Researcher: The target is a response regulatory domain-containing protein: MTDQTTESPTDAITPTARTGPAARGPRILLYSDDRSVRDQVRTAVGPRLRAHAPEIAWAEVATPAVLIAAADRGGWDLLVLDGEADKSGGMGLCRQLKNEIYRCPPVVVLTGRPDDGWLASWSLADAVVPRPLDAIELQRTVADQLAATA

The starting design is a 93-residue minibinder: SPAWLKVLEEAAKALKNYVSVRELREFAELVMKELGLSDEELDKAAKRALKELLKEVKKYGGKLTKSDAYYLMAEFLRIVFDKARENRERAAQ

How does it sit?

Modeller: All structures and outcomes here are computed, with no experimental confirmation. The binder lies against the target mainly through its second and fourth helices. Binder F27, M73, A74 and L77 gather around target W122, while binder E23, K66, R78, D82 and R85 form salt bridges.

Researcher: Binder L77, in the fourth helix, rests on target W122. Does the swap L77->K weaken the predicted interaction?

Modeller: Yes, greatly. This candidate has no reliable pose, probably because a charged side chain suits that hydrophobic spot poorly.

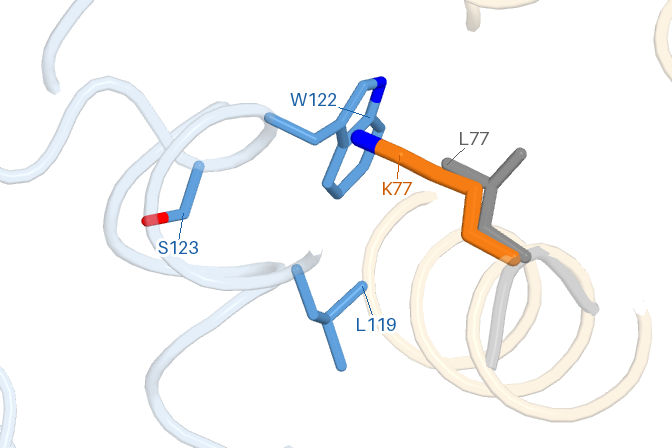
L77->K overlaid on the earlier pose, with the old side chain gray, the new one orange, and target L119, W122 and S123 blue. These views use one predicted model apiece and draw its polar contacts as dashes; the text goes by what most predictions agree on, which may be fewer bonds.

Researcher: Binder M73 and L77 both touch target W122. Would M73->Q with L77->S be expected to raise or lower binding?

Modeller: Lower it sharply, most likely. The binder cannot be placed confidently. Polar groups may cover the tryptophan poorly, though either swap could be responsible.

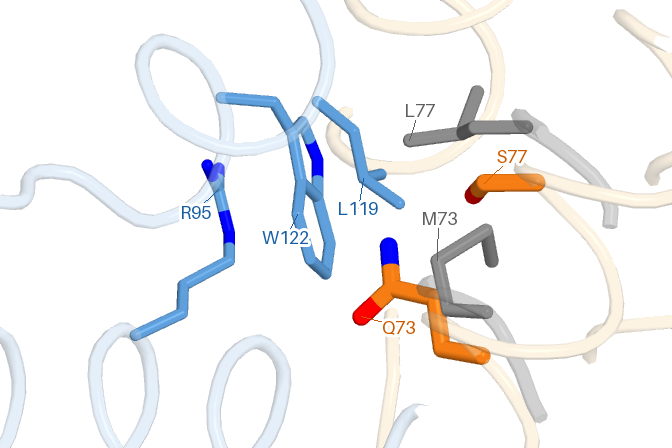
M73->Q and L77->S with target R95, L119 and W122.

Researcher: Take M73->A alone, at that same contact with target W122. Is predicted binding stronger or weaker?

Modeller: Much stronger, making this the best design so far. Alanine only grazes W122, and binder A74 leaves it, but binder E23 gains hydrogen bonds with target N99 and, through backbone, W122. Removing bulk may let the helices settle better.

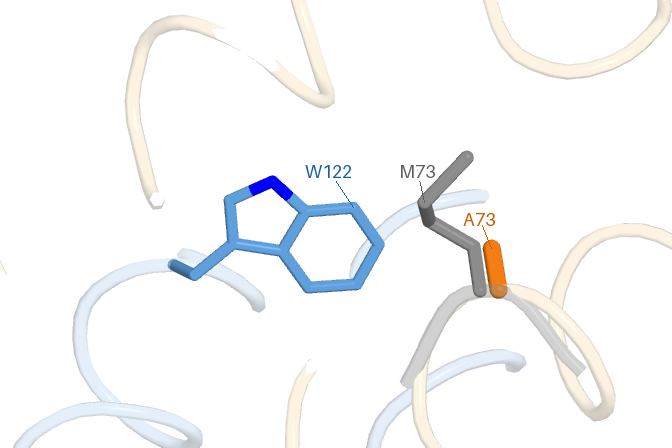
M73->A beside target W122.

Researcher: Binder F27, in the second helix, touches target W118, L119 and W122. Binder Y70 lies along target G92, R95 and Q96 and hydrogen-bonds to N99. Does F27->V with Y70->R weaken the modelled interaction?

Modeller: Yes, severely, and no dependable pose emerges. Arginine might be repelled by target R95, but the two effects cannot be separated.

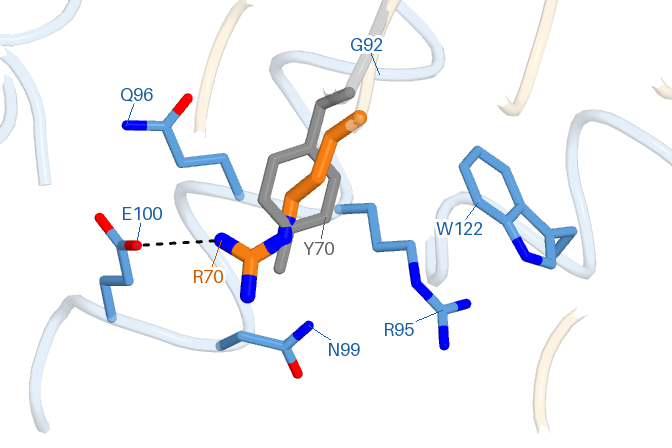
Y70->R with target G92, R95, Q96 and N99.

Researcher: Would L77->T, shortening the leucine against target W122, be expected to raise or lower binding?

Modeller: Lower it considerably. Threonine touches target W118 instead, as does binder V31. It is probably too short and polar to replace leucine on W122.

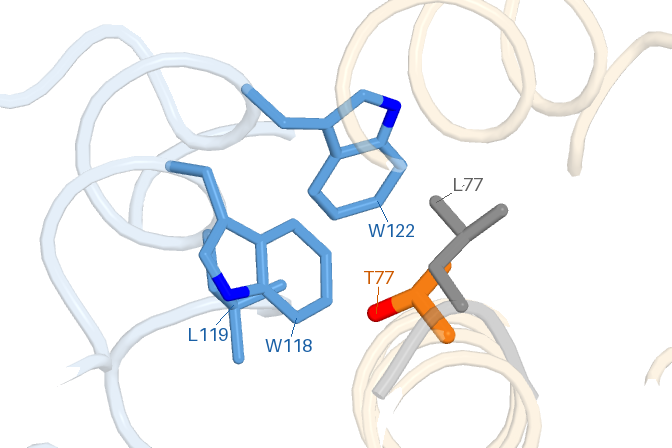
L77->T with target W118, L119 and W122.

Researcher: Binder E26 pairs with target R95, and binder A74 touches target L119. With E26->M and A74->Q, is predicted binding stronger or weaker?

Modeller: Weaker. Glutamine hydrogen-bonds to the backbone of target M91 and G92, but methionine only brushes the target. The lost salt bridge may outweigh the new bonds.

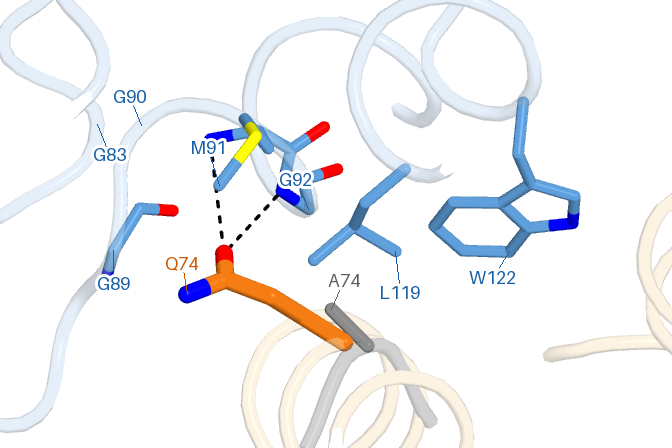
A74->Q with target G89, M91, G92 and L119.

Researcher: Binder E26 and R85 form salt bridges with target R95 and D115, respectively. Does E26->Q with R85->L weaken the predicted interaction?

Modeller: Yes, greatly. Neither replacement keeps a stable contact, and binder E23 loses its backbone hydrogen bond with target W122. Removing both charge pairs is the likely cost.

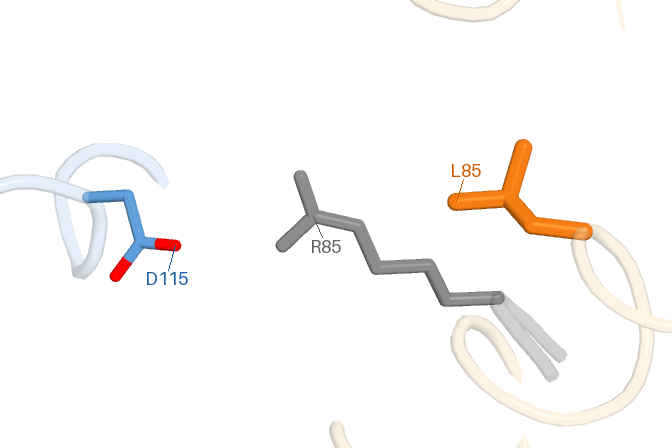
R85->L near target D115.

Researcher: Binder S67 hydrogen-bonds to target Q96, and binder F81 rests against target D115 and W118. Would S67->T with F81->M be expected to raise or lower binding?

Modeller: Raise it, most likely, and both swaps carry forward. Their contacts persist, while binder L35 reaches target W118 and binder Y71 bonds to the backbone of target D86. Either swap could be refining the fit.

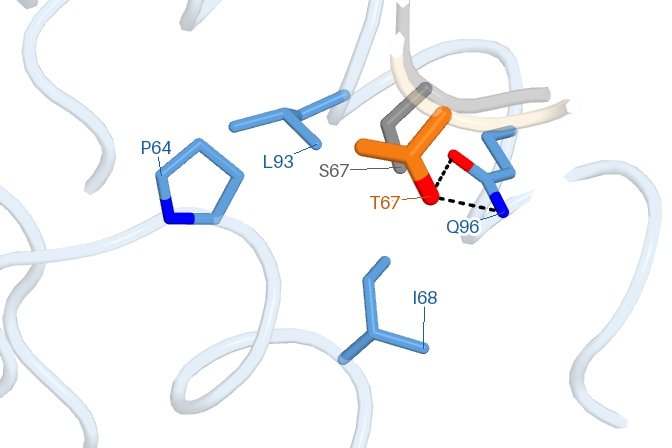
S67->T with target P64, I68, L93 and Q96.

Researcher: Binder F27 touches target W118, L119 and W122, and binder T67 bonds to target Q96. With F27->L and T67->H, is modelled binding stronger or weaker?

Modeller: Much weaker. Leucine misses L119, and histidine trades the hydrogen bond for contact with target P64, I68 and L93. Binder L77 also leaves W122, suggesting a disturbed hydrophobic centre.

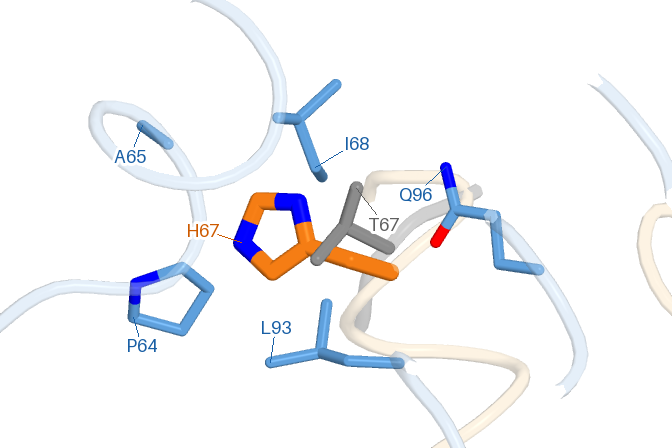
T67->H with target P64, I68, L93 and Q96.

Researcher: Binder R78 pairs with target E84 and D116, bonds to S88, and touches R113 and L119. Binder R85 pairs with target D115. Does R78->Q with R85->K weaken the predicted interaction?

Modeller: No, it is essentially unaffected, and neither swap is kept. Lysine preserves the D115 bridge and touches target W118, while glutamine contacts only R113. Relief from repulsion by R113 may offset the lost bridges.

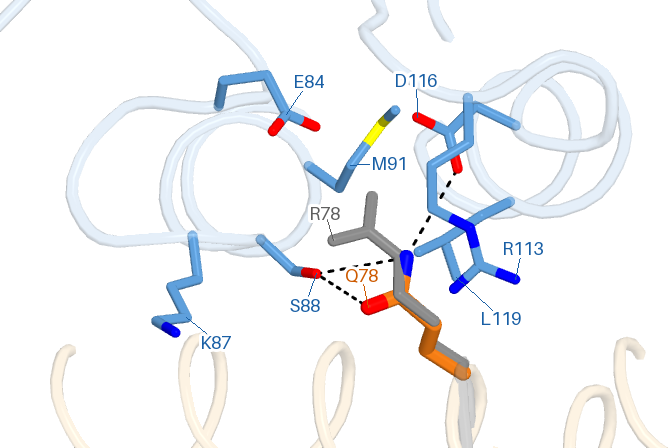
R78->Q with target E84, S88, R113 and D116.

Researcher: Binder E26 pairs with target R95, and binder L77 sits on target W122. Would E26->Y with L77->Y be expected to raise or lower binding?

Modeller: Lower it sharply. Binder Y26 finds no lasting partner, though Y77 still meets W122. The missing bridge, the bulkier ring at 77, or both could explain it.

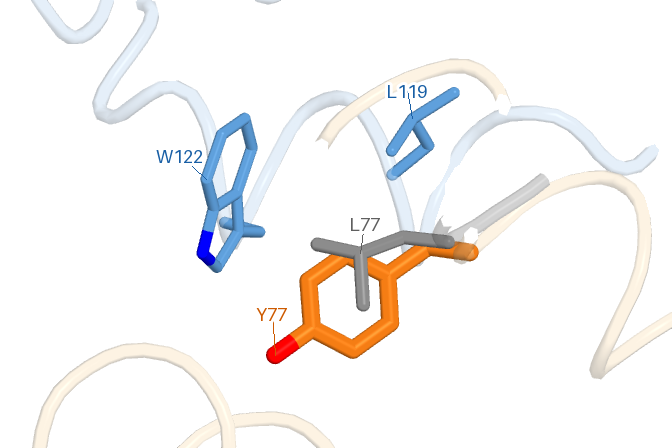
L77->Y beside target L119 and W122.

Researcher: Binder F27 contacts target W118, L119 and W122, and binder M81 contacts target D115 and W118. With F27->L and M81->K, is predicted binding stronger or weaker?

Modeller: Far weaker. Leucine again misses L119, and lysine touches W118 without pairing with D115. An unpaired charge by the hydrophobic patch may contribute.

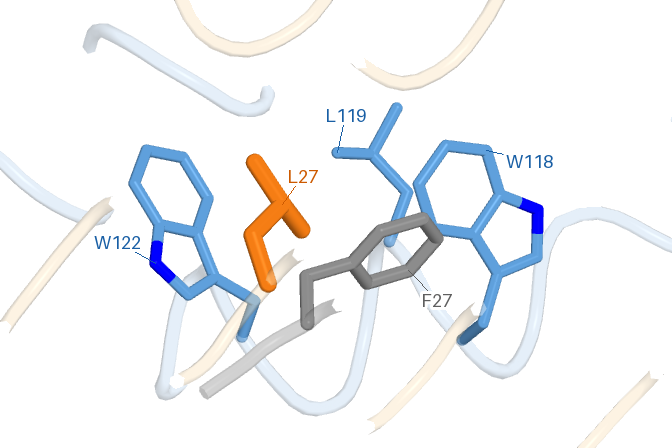
F27->L with target W118, L119 and W122.

Researcher: Binder E23 engages target R95, N99 and W122, and binder D82 pairs with target R113. Does E23->D with D82->E weaken the modelled interaction?

Modeller: No, it stays about level, and the best design so far stands. Both acids keep those partners, although binder R78 loses its bridge to target E84. Charge seems to matter more than length here.

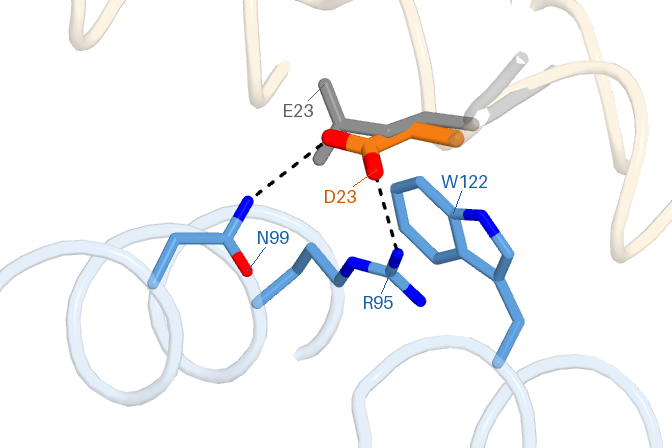
E23->D with target R95, N99 and W122.

Researcher: Would F27->M alone, replacing the ring against target W118, L119 and W122, be expected to raise or lower binding?

Modeller: Lower it substantially. Methionine touches the same residues, so its own contacts do not explain the drop. Elsewhere, binder L30 loses W118 and binder Y71 loses target D86, perhaps reflecting a shifted pose.

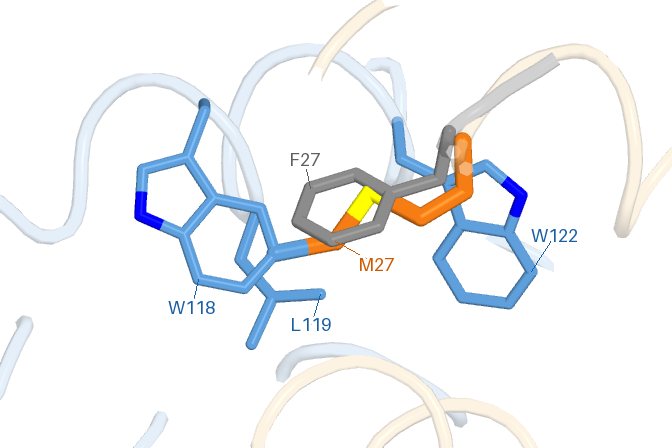
F27->M with target W118, L119 and W122.

Researcher: Binder E75 and R78 both bond to target S88, and R78 also bridges to target E84 and D116. With E75->K and R78->K, is predicted binding stronger or weaker?

Modeller: Neither; about equal, so both swaps are dropped. Binder K78 keeps the D116 bridge, and K75 gains one with target D86, possibly compensating for the lost bonds.

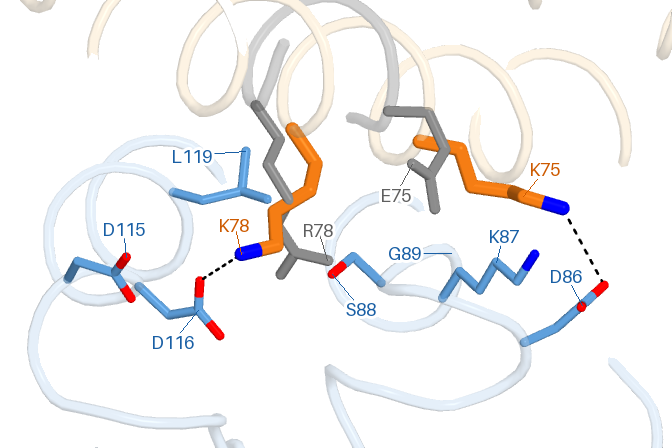
E75->K and R78->K with target D86, K87, S88 and D116.

Researcher: Binder F27 lies against target W118, L119 and W122. Binder Y71 touches target D86, S88 and G89, bonding to the D86 backbone. Does F27->G with Y71->M weaken the predicted interaction?

Modeller: No, it tightens, and both swaps are kept. Glycine scarcely reaches the tryptophans, but binder L30 and A73 now meet W122. Methionine gives up the hydrogen bond and reaches target P64 and L93. This new hydrophobic packing may repay the lost ring, though neither swap can be credited alone.

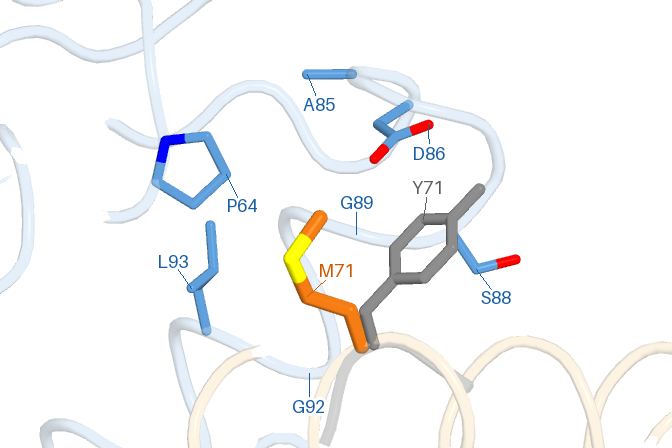
Y71->M with target P64, D86, G89 and L93.

Researcher: Which candidate ranks best overall?

Modeller: The one carrying F27->G, S67->T, Y71->M, M73->A and F81->M. It ranks far above the start and has a confidently predicted interface: SPAWLKVLEEAAKALKNYVSVRELREGAELVMKELGLSDEELDKAAKRALKELLKEVKKYGGKLTKTDAYMLAAEFLRIVMDKARENRERAAQ

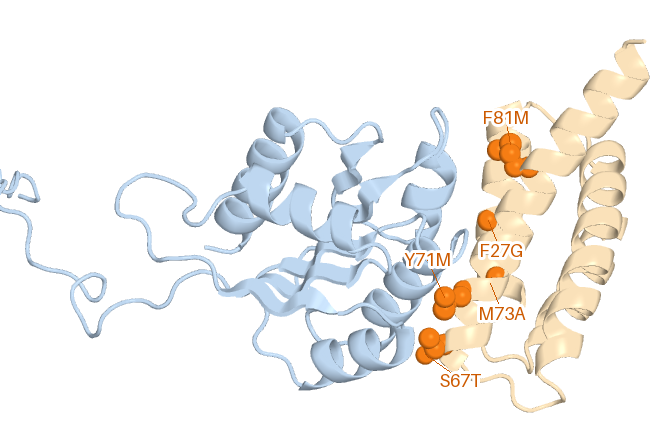
The final complex, with the target pale blue, the binder pale orange and side chains that differ from the start as orange spheres.

Researcher: What does this target want from a binder?

Modeller: The predictions favor closely fitted hydrophobic cover for target W118 and W122, supplied by binder L30, V31, A73, L77 and M81. The clearest evidence supports a small alanine at 73 and leucine at 77. Further along, binder Y70 lays its ring against the target helix bearing G92 and Q96, and binder T67 hydrogen-bonds to Q96. Binder M71 reaches target P64 and L93, though the swaps at 67, 71 and 81 are supported only as parts of pairs.

Around that centre they favor complementary charges: binder acids at 23 and 26 for target R95, an acid at 82 for target R113, and a base at 85 for target D115. Binder positions 75 and 78 appear more tolerant.

They disfavor lysine or threonine at binder 77, and every candidate that gives up E26 fares worse, always alongside another swap. Binder position 27 follows no simple size rule: candidates with valine, leucine or methionine fall far behind, while glycine, seen only with M71, belongs to the best design.